The target is a flavodoxin-like domain-containing protein from Bacillota.

Target sequence: MATKILIAYFSHWGHSQNFAEQIQKLTGGDLFEIKTSTDYPEAHDPCSIQAHQEQLADFRPELTNHVQNMAQYTTVLIGHPIWWYREPMVIRSFWEAYNFTDKKVIPFATSGDVGIANTEKDTKDWLPNADAKPGLRLETHAVEDNVPEIEKWLKKDAVIK

Starting minibinder: IKEIIEALKVILTGIMTLMFKVRDYGWENGMTEEVRETLKALGDIHEALTNIKFDAIREYRAQ

Folding the sequences together gives this model.
Amino acid sequence: MATKILIAYFSHWGHSQNFAEQIQKLTGGDLFEIKTSTDYPEAHDPCSIQAHQEQLADFRPELTNHVQNMAQYTTVLIGHPIWWYREPMVIRSFWEAYNFTDKKVIPFATSGDVGIANTEKDTKDWLPNADAKPGLRLETHAVEDNVPEIEKWLKKDAVIK
Amino acid sequence: IKEIIEALKVILTGIMTLMFKVRDYGWENGMTEEVRETLKALGDIHEALTNIKFDAIREYRAQ
Repeated sequence: MATKILIAYFSHWGHSQNFAEQIQKLTGGDLFEIKTSTDYPEAHDPCSIQAHQEQLADFRPELTNHVQNMAQYTTVLIGHPIWWYREPMVIRSFWEAYNFTDKKVIPFATSGDVGIANTEKDTKDWLPNADAKPGLRLETHAVEDNVPEIEKWLKKDAVIK
Repeated sequence: IKEIIEALKVILTGIMTLMFKVRDYGWENGMTEEVRETLKALGDIHEALTNIKFDAIREYRAQ
């Protein structure tokens, strides 16, 4: 079975989009921006408060776009900012929208200082039939400075040779 | 288990509020080591309680 790579991401201020675009350059995978009808404030504190409320409520933001033919993808990278120590709730909406059985599923994230361990745990817990692999977190403004680390991680997870 | 989840929501809201107040205090009066250590401790507590809350949600849904 030929490998086909999806690079799905949610990004509010563009940092996770930058990370996803760098992964596409290294992998040739298909980019997919996860879009939602939920409107997050541009300002930091109001956005942070809204993200907190979503997490408290275990809310599922509505998805407004959909992956065409998810079944074709054998590897799915799922990227996001880290909000309140883990994935934004829209990522859980994305997890619940598709069948990831037997797919390699790999998280990636941007943050100021918070690691990806909680998202890695949640990926395994929410997608128990997927082959969940170690993720990578990069500092929000350091994505372009860390291309060698991105490449090393993708090789370690056997996304690229 | 539902009552535990609801109590955790109340506590987490309070911790968020306190974290913003401590940060604002530090912005106005200096981001001293004591302020930074307080923010880290509050964040660690918030993270731990959030993990407990989601573990409790999974257990509730499995019943």

All structures and binding effects here are predictions from computer-built interfaces, not measurements.

## Mutant 1

The Phe20→Ile, Ile57→Val mutant is predicted to perform far worse than the starting design, which remains the incumbent. In the binder's first helix, Ile20 still rests against target Ile49, though it may cover that hydrophobic surface less well than a ring. In the second helix, residue 57 only grazes target Asp58 either way, and Lys53 loses its hydrogen bond to the target's Gln55 backbone. The substitutions' effects cannot be separated.

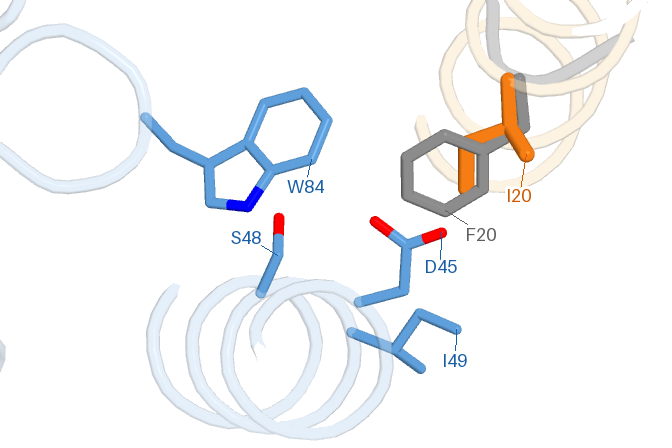
Phe20→Ile, with the old side chain gray, the new one orange, and target Asp45, Ser48, Ile49 and Trp84 blue. Here and below, any dashes link polar atoms that lie close in one sampled model; the description keeps to bonds found in a majority of the models.

## Mutant 2

With Leu12→Tyr, Lys53→Arg and Ile57→Trp, predicted binding stands far below the incumbent's. Tyr12 keeps target Leu56, reaches His52 and hydrogen-bonds to Gln55. Arg53 bonds to the target backbone at Leu56 instead of Gln55, Trp57 finds no stable partner, and binder Met19 leaves target Trp84. The contacts do not readily explain so large a drop, though three bulkier side chains may fit poorly together.

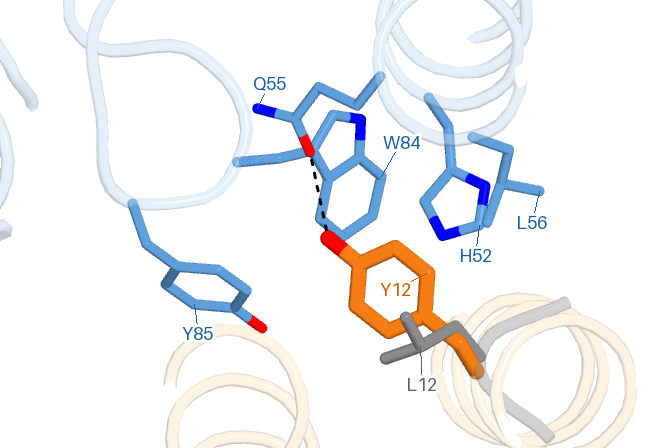
Leu12→Tyr with target His52, Gln55 and Leu56.

## Mutant 3

For Leu12→Asn with Arg58→Met, the computed effect on binding is strongly unfavorable. Polar Asn12 gives up leucine's packing against target Leu56. Met58, late in the second helix, avoids the like charge of target Lys121 but forfeits the salt bridge to Asp125. Either loss could contribute.

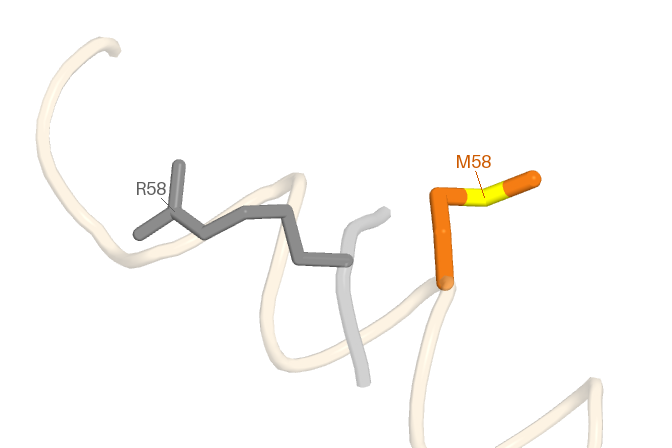
Arg58→Met, with the old binder overlaid on the new pose and no target residue near enough to draw.

## Mutant 4

The Thr50→Ser, Phe54→Thr mutant is a stronger predicted binder than the incumbent. Residue 50 only brushes target Gln55 and Arg86, before and after. One turn along the second helix, Phe54 lies against target Gln55, Asp58, Arg86 and Arg92, whereas Thr54 sits against Arg86 and Trp126. A small polar side chain may suit this highly charged patch better, although neither substitution is isolated. Both are carried forward.

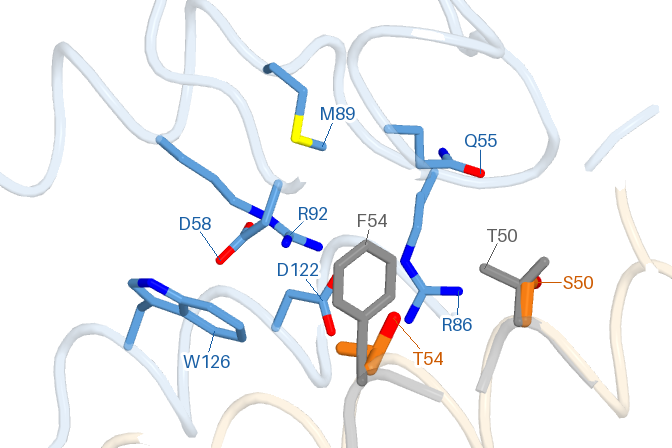
Phe54→Thr and Thr50→Ser with target Gln55, Asp58, Arg86, Arg92 and Trp126.

## Mutant 5

The Asp55→Glu mutant's modelled binding parallels the incumbent's. Both acids form a salt bridge with target Lys121 and sit near the like-charged Asp125. The extra methylene appears to leave that balance intact, and Asp55 stays.

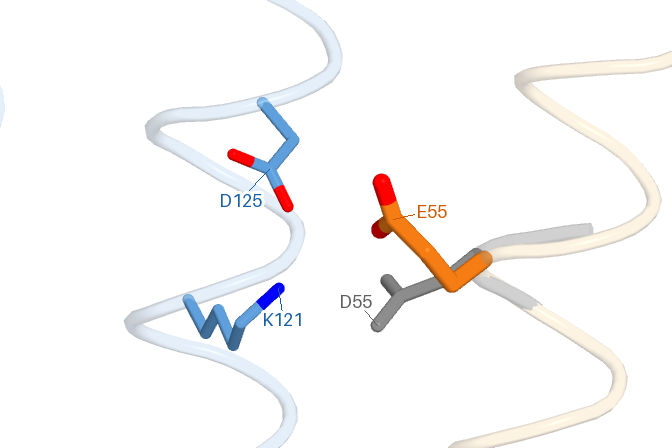
Asp55→Glu with target Lys121 and Asp125.

## Mutant 6

Against the target, the Leu12→Val, Arg23→Glu, Arg58→Lys mutant is expected to perform far worse than the incumbent. It cannot be placed reliably, so its contacts are unknown. In the incumbent, Leu12 meets target Leu56, Arg23 pairs with target Asp45, and Arg58 pairs with target Asp125 while leaning on Trp126. Placing an acid opposite Asp45 is a plausible but unconfirmed cause.

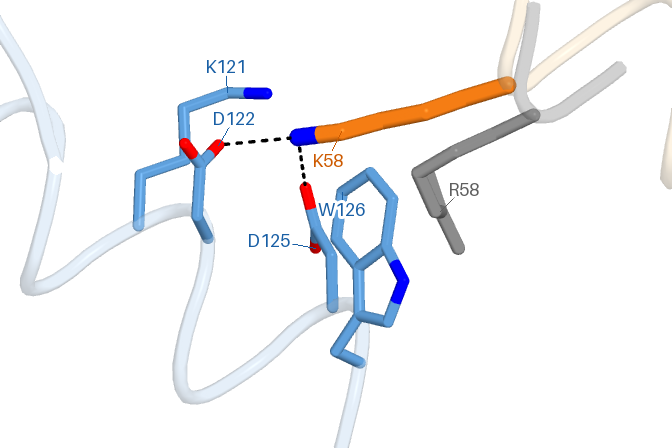
Arg58→Lys with target Lys121, Asp122, Asp125 and Trp126.

## Mutant 7

Together, Thr13→Tyr and Asp55→Lys roughly match the incumbent in predicted standing. Tyr13, like threonine, only skims target His52 and Leu56. Lys55 has no lasting contact, so the attraction to target Lys121 and the repulsion from Asp125 both disappear, perhaps cancelling out. Neither substitution is kept.

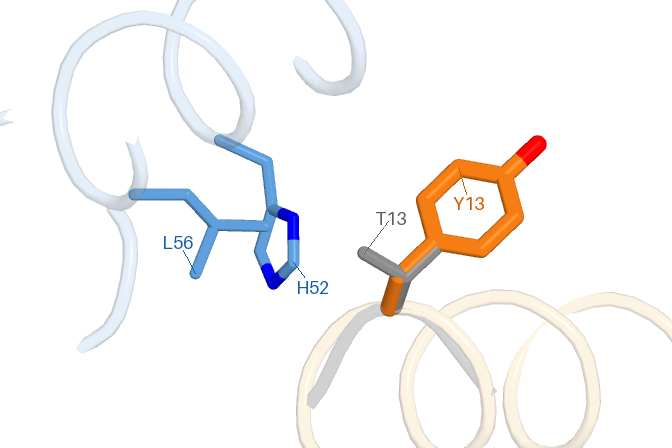
Thr13→Tyr with target His52 and Leu56.

## Mutant 8

For Met16→Ile, the prediction is unfavorable. Met16 extends from the first helix to target Ile49, His52 and Trp84, while Ile16 keeps the two rings but misses Ile49. Methionine's long, flexible chain probably spans this surface in a way that shorter, branched isoleucine cannot.

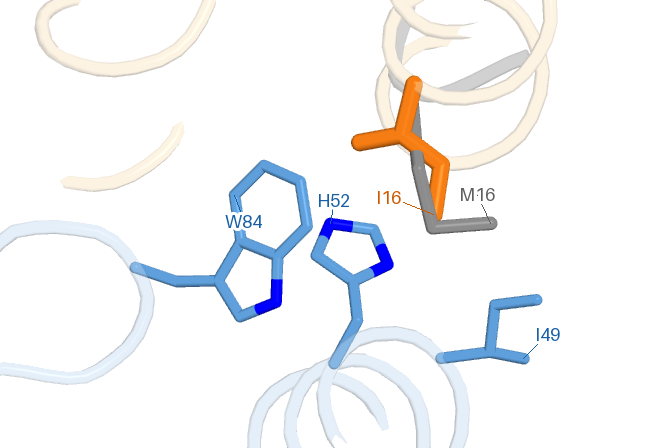
Met16→Ile with target Ile49, His52 and Trp84.

## Mutant 9

The Phe20→Tyr, Arg58→Tyr mutant is modelled as a weaker binder than the incumbent. Tyr20 stays on target Ile49 and adds a hydrogen bond to Ser48. Tyr58 still lies against target Asp125 and Trp126 but cannot form arginine's salt bridge. The new hydrogen bond may gain little, since a hydroxyl must shed water to make it.

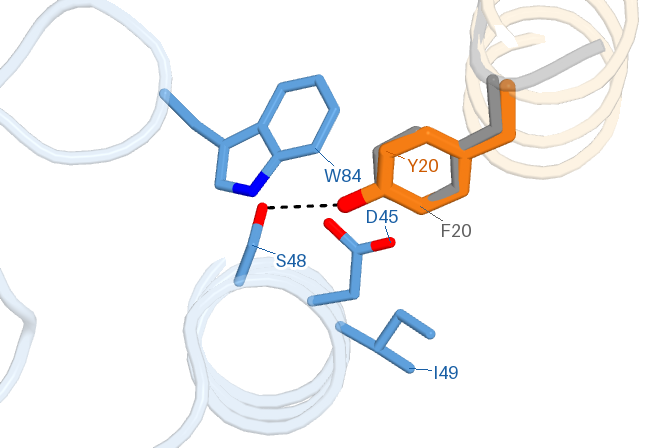
Phe20→Tyr with target Asp45, Ser48, Ile49 and Trp84.

## Mutant 10

The Asn51→Met mutant's predicted binding falls far short of the incumbent's. Asn51, in the second helix, hydrogen-bonds to target Arg86 and Asn118, and methionine hardly reaches either. Binder Thr54 also comes off target Arg86, and binder Lys53 loses a bond to the target's Leu56 backbone. The compact amide seems to anchor this stretch of helix.

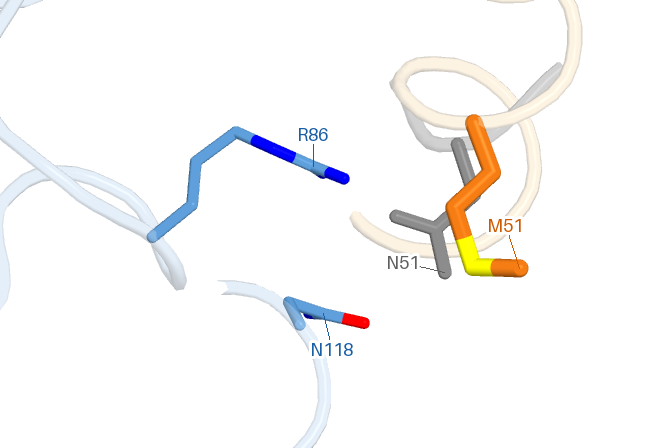
Asn51→Met with target Arg86 and Asn118.

## Mutant 11

The Asn51→Ile, Thr54→Tyr mutant is computed to perform far worse than the incumbent. Ile51 cannot replace the amide's bonds to target Arg86 and Asn118. Tyr54 leaves target Arg86, keeps Trp126 and hydrogen-bonds to Asp125, while binder Met19 and Lys53 lose contacts. This fits a need for polar bonding at position 51, though the larger residue 54 may share the blame.

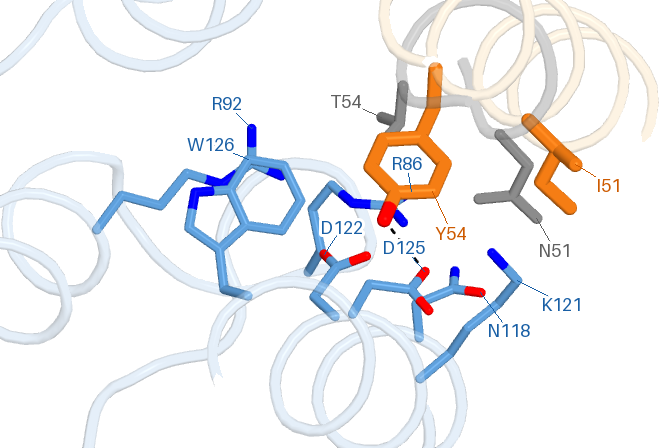
Thr54→Tyr and Asn51→Ile with target Arg86, Asn118, Asp125 and Trp126.

## Mutant 12

The set Lys9→Tyr, Asp55→Pro and Arg58→Ala ranks far below the incumbent in predicted binding. Tyr9 stays against target Leu56 and bonds to its backbone, but Pro55 and Ala58 abandon the salt bridges to target Lys121 and Asp125. Proline lacks a backbone NH and may distort the second helix, consistent with the hydrogen bonds lost at binder Asn51 and Lys53.

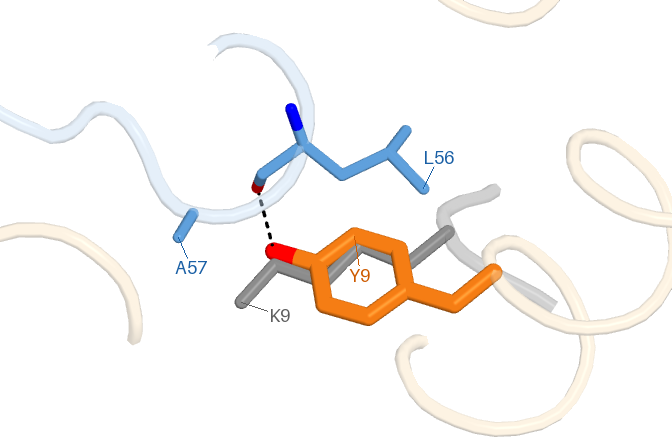
Lys9→Tyr with target Leu56 and Ala57.

## Mutant 13

Evaluated alone, Arg58→Tyr is predicted to be neutral. The ring preserves packing against target Asp125 and Trp126, and a bond to the Asp125 backbone replaces the salt bridge. Positive charge therefore seems dispensable if those contacts remain, which points to Phe20→Tyr as the likely liability in mutant 9. The incumbent keeps Arg58.

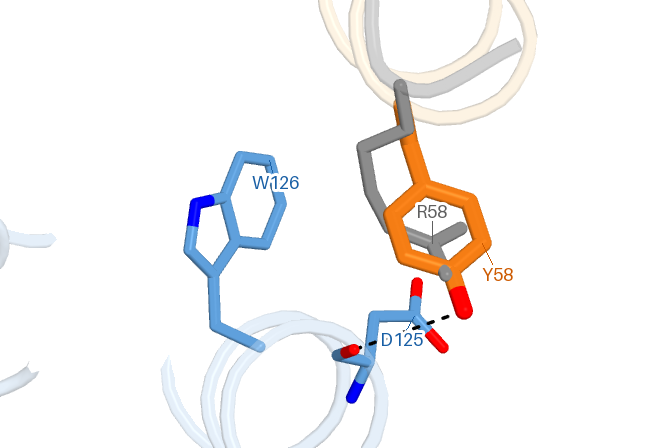
Arg58→Tyr with target Asp125 and Trp126.

## Mutant 14

The His46→Tyr mutant is a stronger predicted binder than the incumbent. From the second helix, both residues hydrogen-bond to target His52 and lie against Trp84 and Tyr85, but tyrosine also presses against His52. The larger ring probably fills this aromatic cluster better. Binder Thr13, Ser50 and Arg58 gain hydrogen bonds to target His52, Arg86 and the Asp125 backbone, respectively. Tyr46 is carried forward.

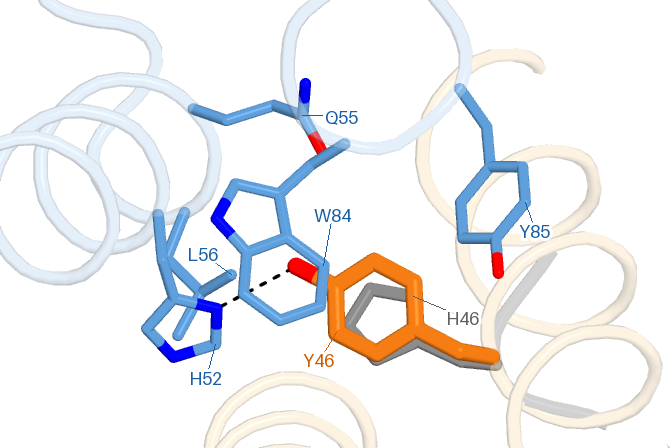
His46→Tyr with target His52, Trp84 and Tyr85.

## Mutant 15

With Arg23→His, Thr54→Met and Arg61→Tyr, modelled binding trails the incumbent's by a wide margin. His23 loses the salt bridge to target Asp45, and Tyr61 loses those to target Asp58 and Glu96. Met54 keeps target Trp126 but trades Arg86 for Arg92. Removing charge pairs at both ends of the interface is a likely cost, though the individual shares are unknown.

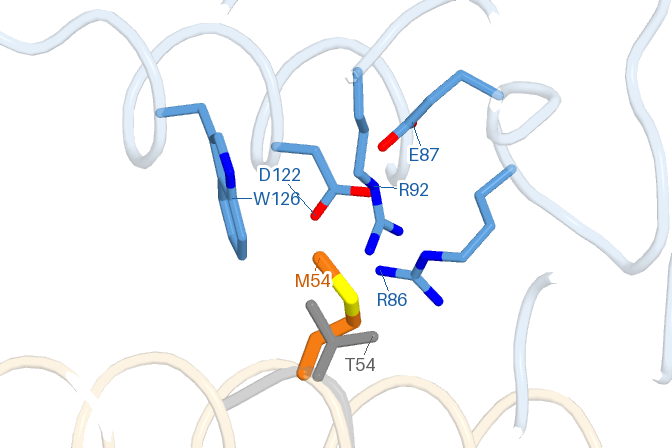
Thr54→Met with target Arg86, Arg92 and Trp126.

## Mutant 16

Against the target, the Ser50→Leu, Arg61→Tyr mutant is expected to perform worse than the incumbent. Leu50 exchanges a hydrogen bond to target Arg86 for packing against Gln55 and Arg86. Tyr61 again gives up the salt bridges, and binder Asn51 loses target Asn118. The added nonpolar contact apparently does not repay these polar losses.

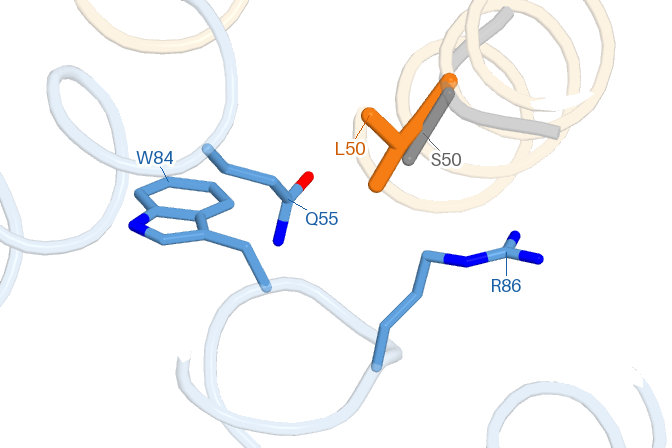
Ser50→Leu with target Gln55, Trp84 and Arg86.

## Mutant 17

The set Lys9→Leu, Leu12→His and Thr54→Asp has a predicted standing far below the incumbent's. Leu9 and His12 both maintain contact with target Leu56. Asp54 forms salt bridges with target Arg86 and Arg92 but approaches Asp122, and binder Asn51 and Arg58 lose hydrogen bonds. Repulsion and the cost of burying a charge may outweigh the new bridges, though the first-helix substitutions could also matter.

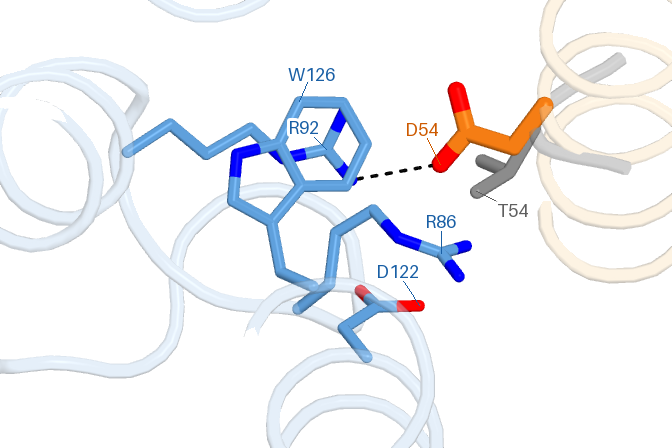
Thr54→Asp with target Arg86, Arg92, Asp122 and Trp126.

## Mutant 18

For Leu12→Ala, Lys53→Leu and Arg61→Lys, the computed effect is favorable. Ala12 largely withdraws from target Leu56, while Leu53 packs there without lysine's bond to the Gln55 backbone. Lys61 keeps the bridge to target Asp58, losing both the Glu96 bridge and the repulsion from Arg60. Binder Lys9, Gly43 and Ser50 gain hydrogen bonds, while Asn51 loses its bond to target Asn118. Smaller side chains may let the helices settle better, but no single substitution can be credited. All three are kept.

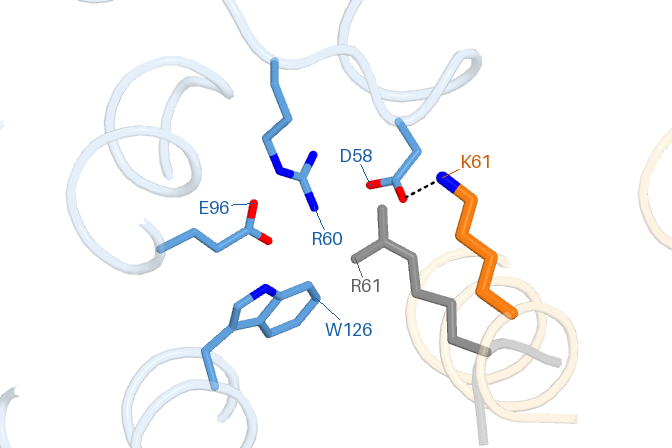
Arg61→Lys with target Asp58, Arg60, Glu96 and Trp126.

## The resulting design

Mutant 18 is the overall best, carrying Leu12→Ala, His46→Tyr, Thr50→Ser, Lys53→Leu, Phe54→Thr and Arg61→Lys. Its interface is confidently modelled, and it is predicted to bind far better than the start.

Final sequence: IKEIIEALKVIATGIMTLMFKVRDYGWENGMTEEVRETLKALGDIYEALSNILTDAIREYKAQ

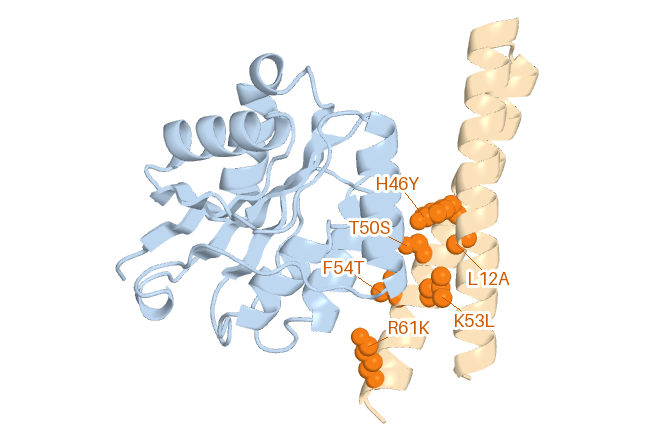
The final complex, with the target pale blue, the binder pale orange and the side chains that differ from the start as orange spheres.

## What the target wants

The predictions favor hydrophobic and aromatic coverage of target Ile49, His52, Trp84 and Tyr85. On the binder, that means flexible Met16 rather than isoleucine, Phe20 apparently without an added hydroxyl, and Tyr46, which both packs and hydrogen-bonds.

Around target Arg86, they favor compact, neutral, polar side chains. Binder Asn51 has the clearest support, while the evidence for Ser50 and Thr54 comes from combined substitutions. Beside target Leu56, binder Lys9 and Leu53 supply the packing, and position 12 can be as small as alanine in that setting.

At the edges, they favor positive charges at binder positions 23 and 61, facing target Asp45 and Asp58, though neither is tested alone. Binder position 58 accepts arginine or tyrosine against target Asp125 and Trp126, and position 55 appears to tolerate either charge.

The predictions argue against hydrophobic replacements for binder Asn51 and, less directly, against an acid at 23, bulk at 50, bulk or negative charge at 54, and proline within the second helix. They also caution against adding a new contact at the expense of the polar network already in place.